A lysine in a helix of the target, an archaeal zinc-binding protein, is touched by both chains of the starting antibody Fv. All structures and binding effects described here are computed estimates that experiments would have to confirm.

Target sequence: MVRNVNENSQKENEKEILLVSCSGASNTGTLSDCVVRELVNENPKKYKLLCLPALALGRKNAMESLKNASHIIVLDGCAMKCATQILQEKGRSPDVSIELAKDCGIKKNMIPTCEKEDVKKIKELVKRATENW

Starting design: VH: QVQLVQSGAEVKKPGSSVKVSCKAFGGNFSLLAISWVRQAPGQGLEWMGRIVPYFDRANYAQKFQGRVTLIADKSTNTAYMELSSLRSEDTAVYYCAGYNPFDPPRGVPIWGQGTMVTVSS VL: DIQMTQSPSSLSASVGDRVTITCRASQGINKQLAWYQQKPEKAPKSLIYAASNLASGVPSRFSGSGSGTDFTLTISSLQPEDFATYYCQQTFGRRLTFGGGTKVEIK

This is the structural model for those sequences.
């Protein structure tokens, strides 16, 4: 049995950072979606997007992504933290769980748009938090 | 390992203003959310407001809206709390407390040592 | 604003006793509640975050429970160094609020 080879392969797979957004209907829910999608598009070797509805349904590929990710970052729009709760129900707590309204000082409203300056700033914070991962 | 160091004790007259500083060491000031909490002698803890320096956004407890101003100076890694129109009931120890939602353990604040502000004639 | 009603306001107990302190929120806050310990003339110290998670370095005799509106801090076997005032704080709302505090005196 070749344990060292298996552990090296597992470590390479575990270097992926899984990004999860609530993608809710509010401005901050929309912002969560904008940020994670821009990060994945900019660096698809480092960042992977999780399909949250698939995870909630227990779909095989979403569950495997959750199990195999080295790190998980969740962006929730508001205090309900629905994405964080879904991950926890599936057995994994996120390494970083951000509530955009509170942690970025954004007043929640129901206008489903992303402020470009907020997207830029939040992306920079995530990149900084993960630079040594 | 962020450390928060506050300015020294102050004695103020009613009607004046006070500005308490809270300087961050050993961490990224921009990543902190900084709350201000006061405690009158023999009384409980009272949240006054919070500022997020990176976004330069603050929100305030309803009781203090209009009298308190929170300020962040990223160039000196220092947050300030300014309380105006001081009254004797504002005599208290004023704390800053910071937490970094990006750094484990999340939601566990680091507290400054407190600043005594005495308002008397 | 979310009001936090903490009880009792004070209690006396002997070393070794089980001590229970409760905190009630005026609306649901999920598990977004913290507990702090404060000794005289000291800054507060974090005990519990997210209702039930012990902060680093906190002895295992401390535990937190609850969700929604009703929360409990328990000290399973009171020690002499546990003489202090304990506060809950909701972290759910945009405006944070503390409970009124519970002073624990050792007989």
């Amino acid at each position: 049995m070749v344990r060292n080879v298996n552990e090296n392969s597992q470590k390479e797979n575990e270097k992926e950072i899984l990004l999860v957004s609530c993608s809710g209907a509010s401005n901050t829910g929309t912002l969560s979606d904008c940020v994670v999608r821009e990060l994945v598009n900019e660096n698809p070797k480092k960042y992977k997007l999780l399909c949250l509805p698939a995870l909630a349904l227990g779909r095989k590929n979403a569950m495997e992504s959750l199990k195999n990710a080295s790190h998980i970052i969740v962006l929730d729009g508001c205090a309900m933290k629905c994405a964080t709760q879904i991950l926890q129900e599936k057995g994994r707590s996120p390494d970083v769980s951000i509530e955009l309204a509170k942690d970025c000082g954004i007043k929640k409203n129901m206008i489903p748009t992303c402020e470009k300056e907020d997207v830029k700033k939040i992306k920079e914070l995530v990149k900084r938090a993960t630079e040594n991962w | 390992q962020v450390q928060l160091v506050q300015s020294g004790a102050e004695v103020k007259k009613p009607g004046s203003s006070v500005k308490v500083s809270c300087k961050a060491f050993g961490g990224n000031f921009s990543l902190l959310a900084i709350s201000w909490v006061r405690q009158a002698p023999g009384q409980g803890l009272e949240w006054m407001g919070r500022i997020v320096p990176y976004f330069d956004r603050a929100n305030y407890a309803q009781k203090f809206q209009g009298r308190v101003t929170l300020i962040a100076d990223k160039s000196t890694n220092t947050a300030y709390m300014e309380l105006s129109s001081l009254r004797s009931e504002d005599t208290a120890v004023y704390y800053c407390a910071g937490y970094n939602p990006f750094d484990p353990p999340r939601g566990v604040p680091i507290w400054g040592q407190g600043t005594m502000v005495t308002v008397s004639s | 604003d979310i009001q936090m009603t903490q009880s009792p306001s004070s209690l006396s107990a002997s070393v070794g006793d089980r001590v229970t302190i409760t905190c009630r929120a005026s609306q649901g806050i999920n598990k977004q509640l913290a507990w702090y310990q404060q000794k005289p003339e000291k800054a507060p110290k974090s005990l519990i975050y997210a209702a039930s998670n012990l902060a680093s370095g906190v002895p295992s005799r401390f535990s937190g429970s609850g969700s929604g509106t009703d929360f409990t801090l328990t000290i399973s076997s009171l020690q002499p160094e546990d003489f202090a005032t304990y506060y809950c704080q909701q972290t759910f709302g945009r405006r944070l609020t503390f409970g009124g505090g519970t002073k624990v005196e050792i007989k």

That lysine is Lys102. Numbering is sequential along each chain, and residues not labelled VH or VL belong to the target. Each trial is compared with the baseline, the best design so far.

## Trial 1: CDRs H2, H3 and L3

What follows from changing VH phenylalanine 55 to tryptophan, VH tyrosine 99 to asparagine, VH proline 101 to methionine and VL glycine 93 to serine?

Result: A large predicted loss. VH Trp55 keeps Cys104, Lys121 and Ile122 but loses Leu125, VH Asn99 drops the hydrogen bond to Asp103, and VH Met101 leaves Ile98. No single substitution can be blamed.

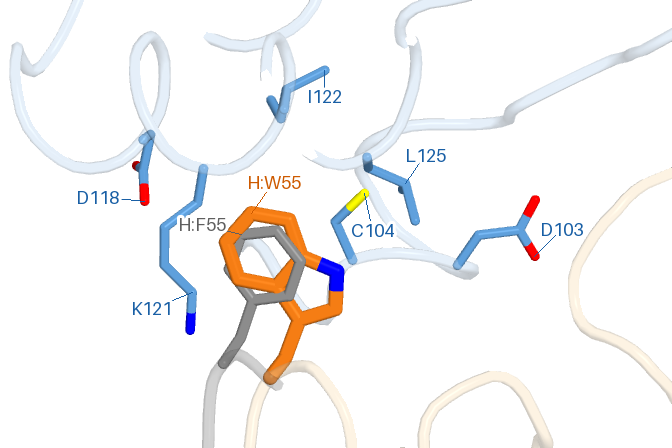
VH phenylalanine 55 to tryptophan near Cys104 and Leu125, with the old side chain gray, the new orange and target residues blue. Here and below, any dashes link polar atoms that lie close in one sampled model; the description keeps to bonds found in a majority of the models.

## Trial 2: CDR L3

What does VL leucine 96 to aspartate do?

Result: It is superior by the score and joins the baseline. The leucine had no steady contact, whereas the aspartate forms a salt bridge with Lys102. Pairing that positive charge, close to the equally positive VH Arg50, probably explains the gain.

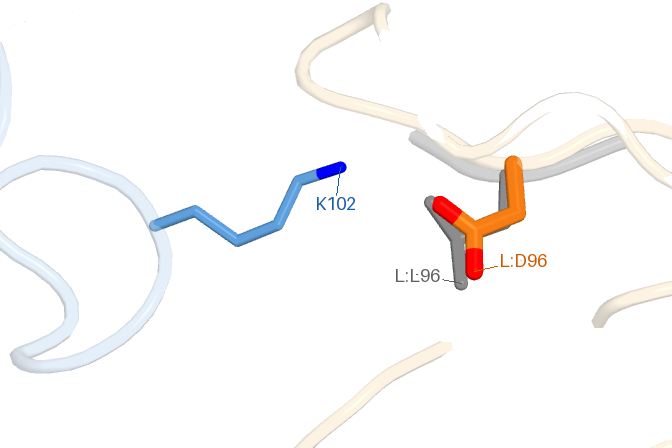
VL leucine 96 to aspartate beside Lys102.

## Trial 3: CDR L1

How does VL glutamine 32 to aspartate fare?

Result: Predicted binding is about the same, so the baseline stays. A salt bridge with Lys81 replaces a hydrogen bond to the Ala79 backbone. Hydrogen bonds lost elsewhere, to Asp103 and Lys102, may offset it.

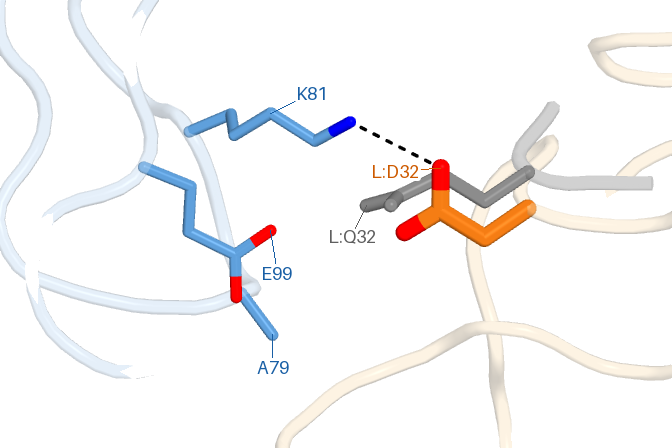
VL glutamine 32 to aspartate with Ala79 and Lys81.

## Trial 4: CDR H3

What about VH arginine 106 to valine?

Result: The score is essentially level, and the arginine stays. Either side chain only grazes Ser97, so little seems at stake in this pose.

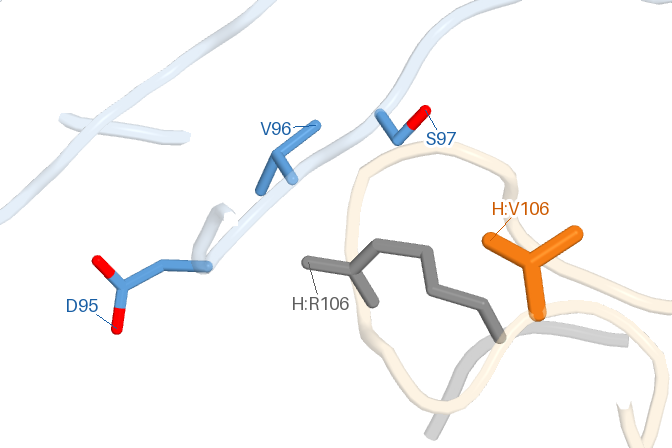
VH arginine 106 to valine near Ser97.

## Trial 5: CDRs H2, H3 and L3

What comes of VH phenylalanine 55 to serine, VH phenylalanine 102 to leucine, VL phenylalanine 92 to tyrosine and VL glycine 93 to aspartate?

Result: Predicted binding is far weaker. VH Ser55 hydrogen-bonds to the Cys104 backbone but gives up the ring's nonpolar packing, a plausible cost. VH Leu102 adds Ala129, while VL Tyr92 loses Met80 and VL Asp93 loses a backbone hydrogen bond to Lys102.

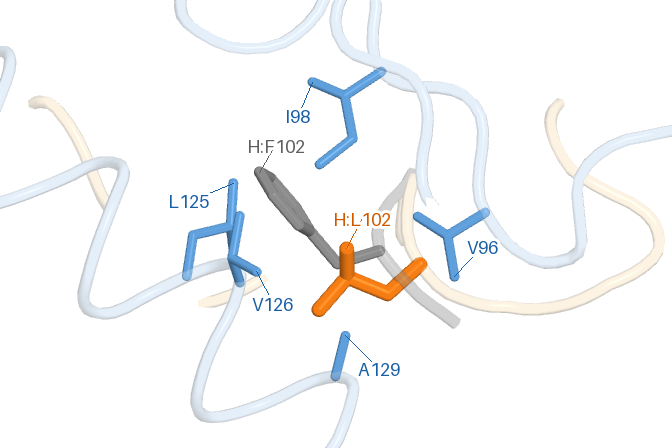
VH phenylalanine 102 to leucine with Ile98, Leu125 and Ala129.

## Trial 6: CDRs H2 and H3

How do VH arginine 50 to phenylalanine, phenylalanine 55 to tyrosine, proline 104 to phenylalanine and arginine 106 to leucine perform together?

Result: The design is far inferior by the score. It cannot be placed reliably on the target, so contacts offer no explanation.

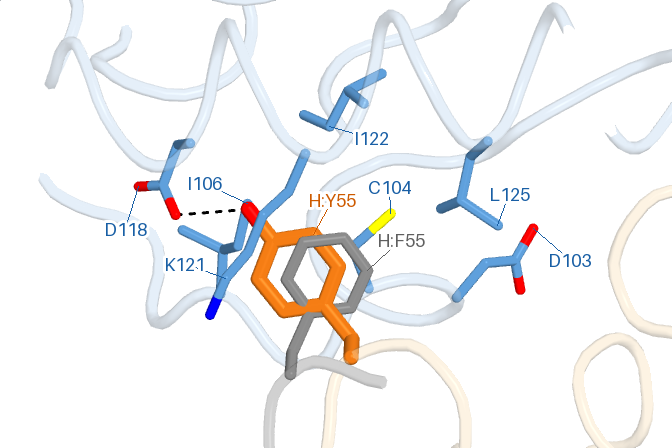
VH phenylalanine 55 to tyrosine with Cys104, Ile122 and Leu125.

## Trial 7: CDRs H1, H2 and L3

What happens with VH leucine 31 to phenylalanine, VH arginine 50 to lysine, VH tyrosine 54 to phenylalanine and VL phenylalanine 92 to leucine?

Result: The predicted loss is large. VH Phe31 reaches Arg128 and VH Lys50 bonds to the Lys102 backbone, but VH Phe54 lacks the hydroxyl that bonded to Glu124, and VL Leu92 loses Met80. The salt bridge from VL Asp96 also disappears, which may contribute.

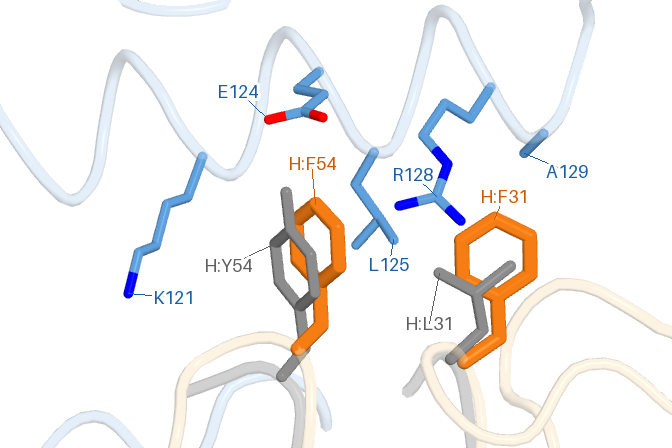
VH tyrosine 54 to phenylalanine and leucine 31 to phenylalanine with Glu124, Leu125 and Arg128.

## Trial 8: CDRs H1, H2, H3 and L3

What is the effect of VH leucine 31 to aspartate, VH tyrosine 54 to leucine, VH phenylalanine 102 to threonine and VL arginine 94 to threonine?

Result: Predicted binding is stronger, and all four enter the baseline. VH Asp31 keeps Leu125 and adds a salt bridge with Arg128. VH Leu54 gives up Glu124 and Leu125 but makes a backbone hydrogen bond to Lys121. VH Thr102 adds Val96 and Ala129, and VL Thr94 rests against Ala101 and Lys102, where the arginine had no steady contact. Better charge matching may help, though the credit cannot be divided.

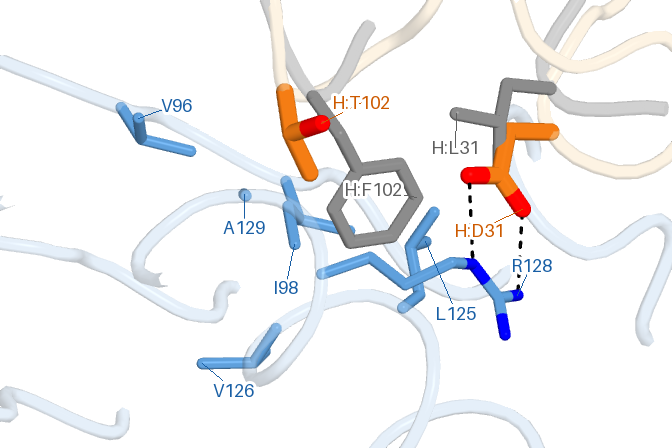
VH phenylalanine 102 to threonine and leucine 31 to aspartate with Ile98, Leu125 and Arg128.

## Trial 9: CDRs H1, H2 and H3

Where do VH aspartate 31 to valine, phenylalanine 55 to glycine, arginine 57 to isoleucine and proline 104 to threonine lead?

Result: To a large predicted loss, with no trustworthy pose. Removing the central ring along with the partners of Arg128 and Asp118 may be too much at once.

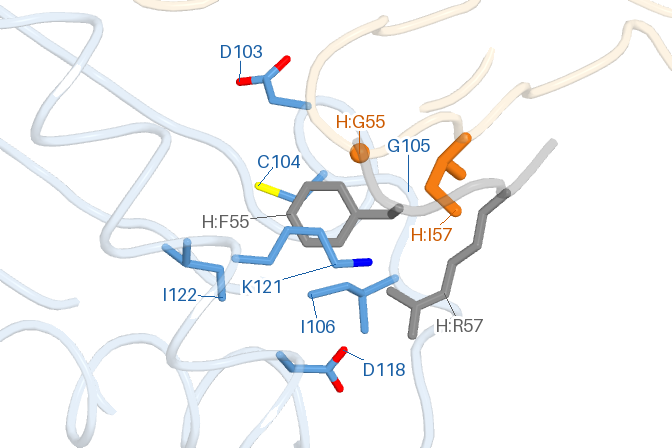
VH arginine 57 to isoleucine and phenylalanine 55 to glycine with Cys104, Asp118 and Ile122.

## Trial 10: CDRs H2, H3 and L1

What do VH valine 52 to alanine, VH proline 101 to leucine, VH aspartate 103 to threonine and VL glutamine 32 to aspartate bring?

Result: A predicted gain, and all four are carried forward. VH Leu101 extends from Asp103 to Leu125, plausibly covering more nonpolar surface. VH Ala52 keeps Cys104 but releases Asp103, and VH position 103 still has no steady contact. VL Asp32 pairs with Lys81, but was neutral alone, so the gain presumably needs the other changes.

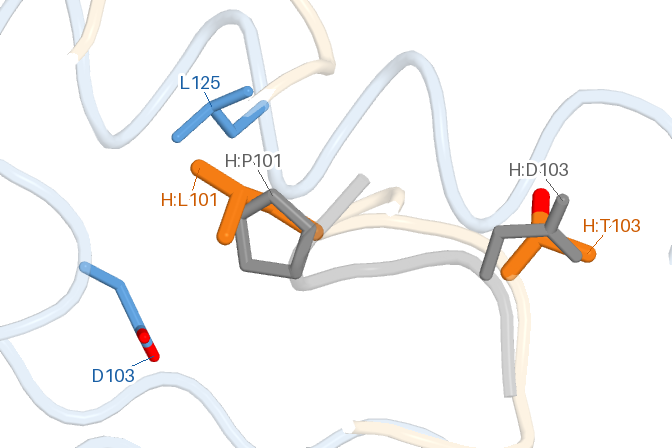
VH proline 101 to leucine and aspartate 103 to threonine with the target's Asp103 and Leu125.

## Trial 11: CDR H2

How does VH phenylalanine 55 to leucine compare?

Result: It roughly ties by the score and is not kept. Leucine retains Cys104, Ile106 and Lys121, adds Asp118, and loses Ile122 and Leu125. VH Leu54 and VH Asp31 pick up those last two, perhaps compensating. An aromatic ring appears optional here.

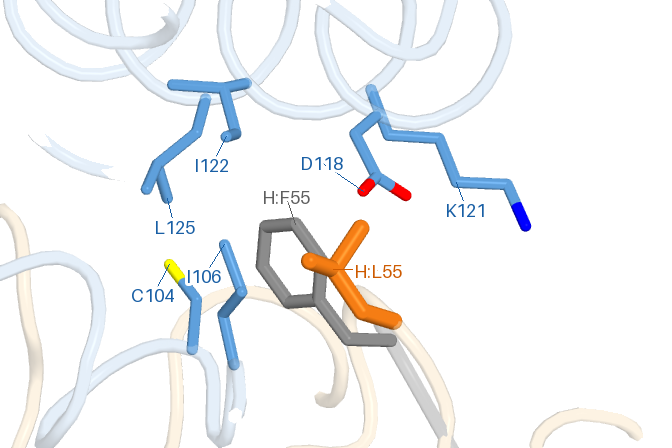
VH phenylalanine 55 to leucine with Cys104, Ile106 and Lys121.

## Trial 12: CDR H1

What does VH serine 30 to tyrosine change?

Result: Predicted binding hardly moves, and the baseline stands. Both residues merely brush Leu125 and Arg128, so the added bulk seems unused.

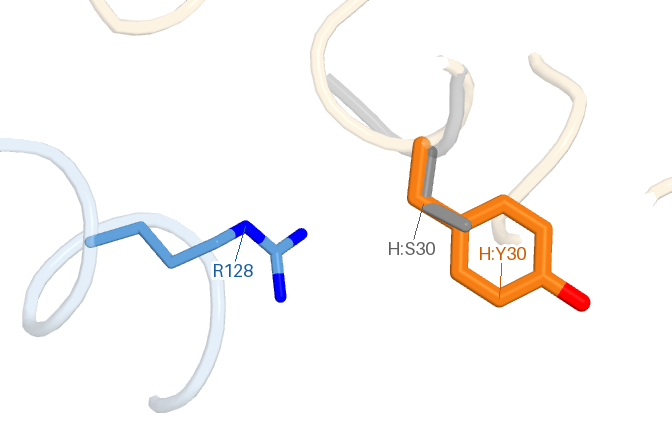
VH serine 30 to tyrosine near Arg128.

## Trial 13: CDRs H2, H3 and L1

What follows from VH arginine 50 to glycine, VH phenylalanine 55 to methionine, VH arginine 106 to serine and VL aspartate 32 to asparagine?

Result: The design is inferior by the score. VH Gly50 lets go of Lys102, and VH Met55 loses Leu125. VH Arg106 forms salt bridges with Glu99 and Asp103 in this baseline, which serine cannot. VL Asn32 reduces the Lys81 salt bridge to a hydrogen bond. These losses may add up.

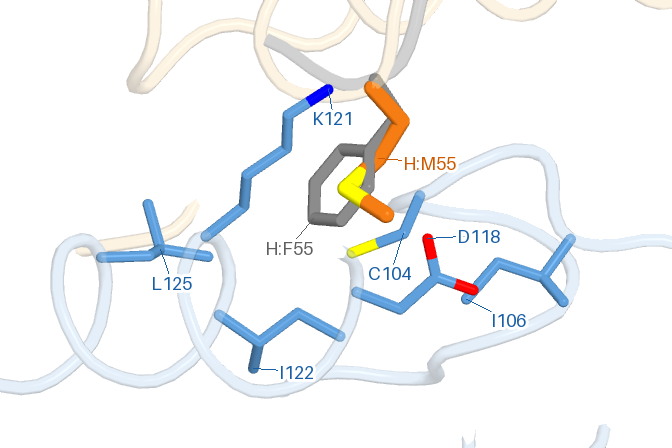
VH phenylalanine 55 to methionine with Cys104, Ile122 and Leu125.

## Trial 14: CDRs H2, H3 and L3

What about VH alanine 52 to serine, VH tyrosine 99 to glutamine, VH proline 104 to arginine and VL aspartate 96 to leucine?

Result: Predicted binding is weaker. VH Ser52 keeps Cys104, and VH Arg104 gains a salt bridge with Asp95 and a hydrogen bond to His71. These apparently fail to repay the loss of the Asp103 hydrogen bond from VH Tyr99 and the Lys102 salt bridge from VL Asp96.

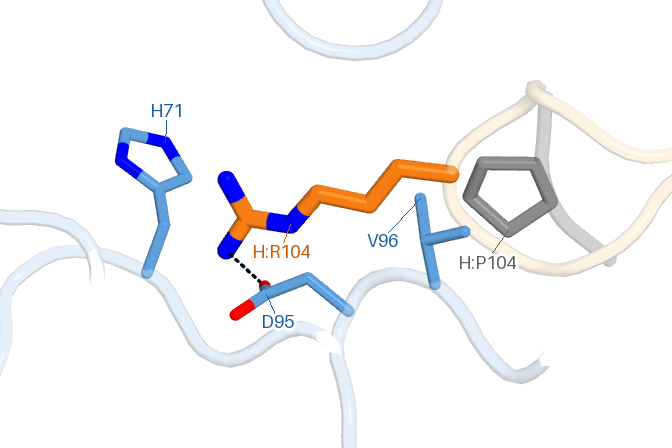
VH proline 104 to arginine with His71 and Asp95.

## Trial 15: CDRs H2, H3 and L1

How do VH phenylalanine 55 to tyrosine, VH arginine 57 to serine, VH leucine 101 to asparagine and VL asparagine 30 to isoleucine fare?

Result: Predicted binding is much weaker, and the pose is too uncertain to read. More polar groups facing Leu125 and the removal of Asp118's partner are possible causes.

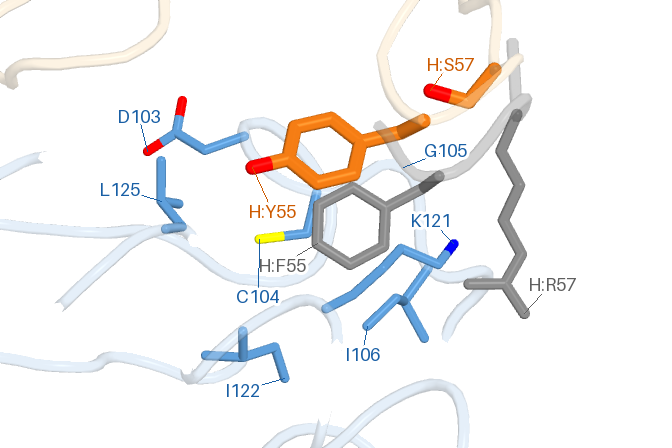
VH phenylalanine 55 to tyrosine and arginine 57 to serine with Cys104, Ile106 and Leu125.

## Trial 16: CDR H3

What does VH threonine 102 to isoleucine do?

Result: There is no clear predicted change, so threonine stays. Isoleucine keeps Leu125 and Ala129 and adds Arg128, but the salt bridge from VL Asp96 is lost. The effects may cancel.

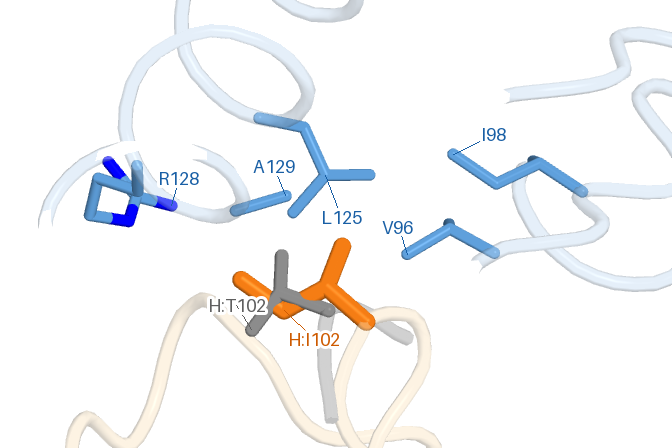
VH threonine 102 to isoleucine with Leu125, Arg128 and Ala129.

## Trial 17: CDRs H1, H2 and L3

What comes of VH asparagine 28 to tyrosine, VH alanine 33 to tyrosine, VH arginine 57 to tyrosine and VL glycine 93 to isoleucine?

Result: A predicted loss. VH Tyr28 keeps Arg128, VH Tyr33 meets Asp103, and VL Ile93 makes a backbone hydrogen bond to Lys102. However, VH Tyr57 turns the Asp118 salt bridge into a hydrogen bond and VH Tyr99 loses its bond to Asp103, either of which may matter.

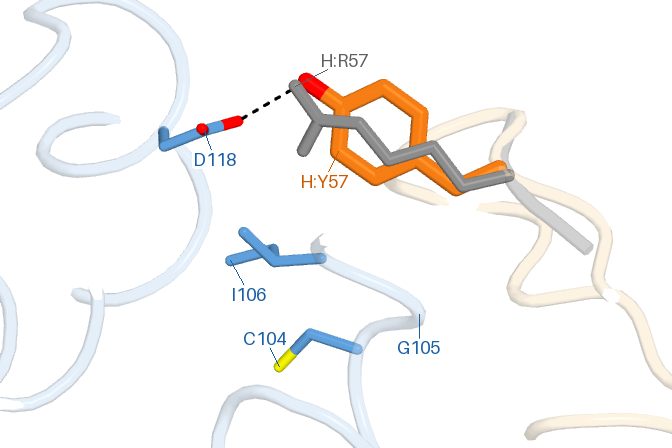
VH arginine 57 to tyrosine with Ile106 and Asp118.

## What does this target want?

The best design comes from trial 10 and combines the substitutions of trials 2, 8 and 10. It is far superior to the start by the score, with a confidently modelled interface.

Final design: VH: QVQLVQSGAEVKKPGSSVKVSCKAFGGNFSDLAISWVRQAPGQGLEWMGRIAPLFDRANYAQKFQGRVTLIADKSTNTAYMELSSLRSEDTAVYYCAGYNLTTPPRGVPIWGQGTMVTVSS VL: DIQMTQSPSSLSASVGDRVTITCRASQGINKDLAWYQQKPEKAPKSLIYAASNLASGVPSRFSGSGSGTDFTLTISSLQPEDFATYYCQQTFGTRDTFGGGTKVEIK

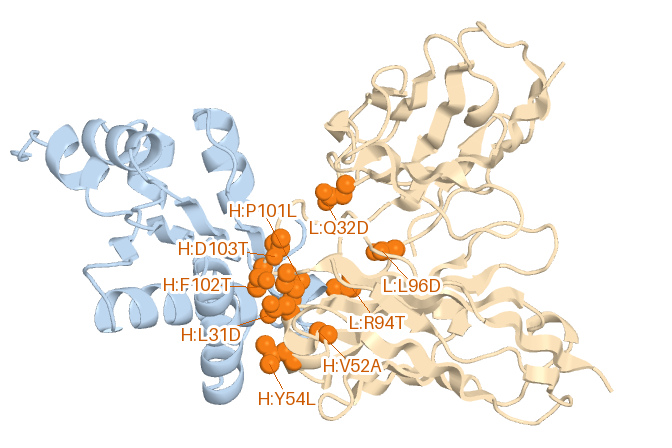
The whole final complex, target pale blue and binder pale orange, with side chains that differ from the start as orange spheres.

The predictions favor a nonpolar core ringed by complementary charges. VH 55 suits phenylalanine or leucine against Cys104, Ile106 and Lys121. VH Leu54, Leu101 and Thr102 cover Leu125, with isoleucine tolerated at VH 102.

The best-supported charge is VL Asp96 facing Lys102, the only substitution to give a predicted gain alone. VH Asp31 at Arg128, VL Asp32 at Lys81, VH Arg57 at Asp118 and VH Arg106 at Glu99 and Asp103 complete the ring, though none shows a benefit in isolation.

The predictions also favor keeping VH Arg50, VH Arg57, VH Tyr99 and VL Phe92, and avoiding small or polar residues at VH 55. Every design that went against this advice is inferior by the score, although each carried other substitutions too.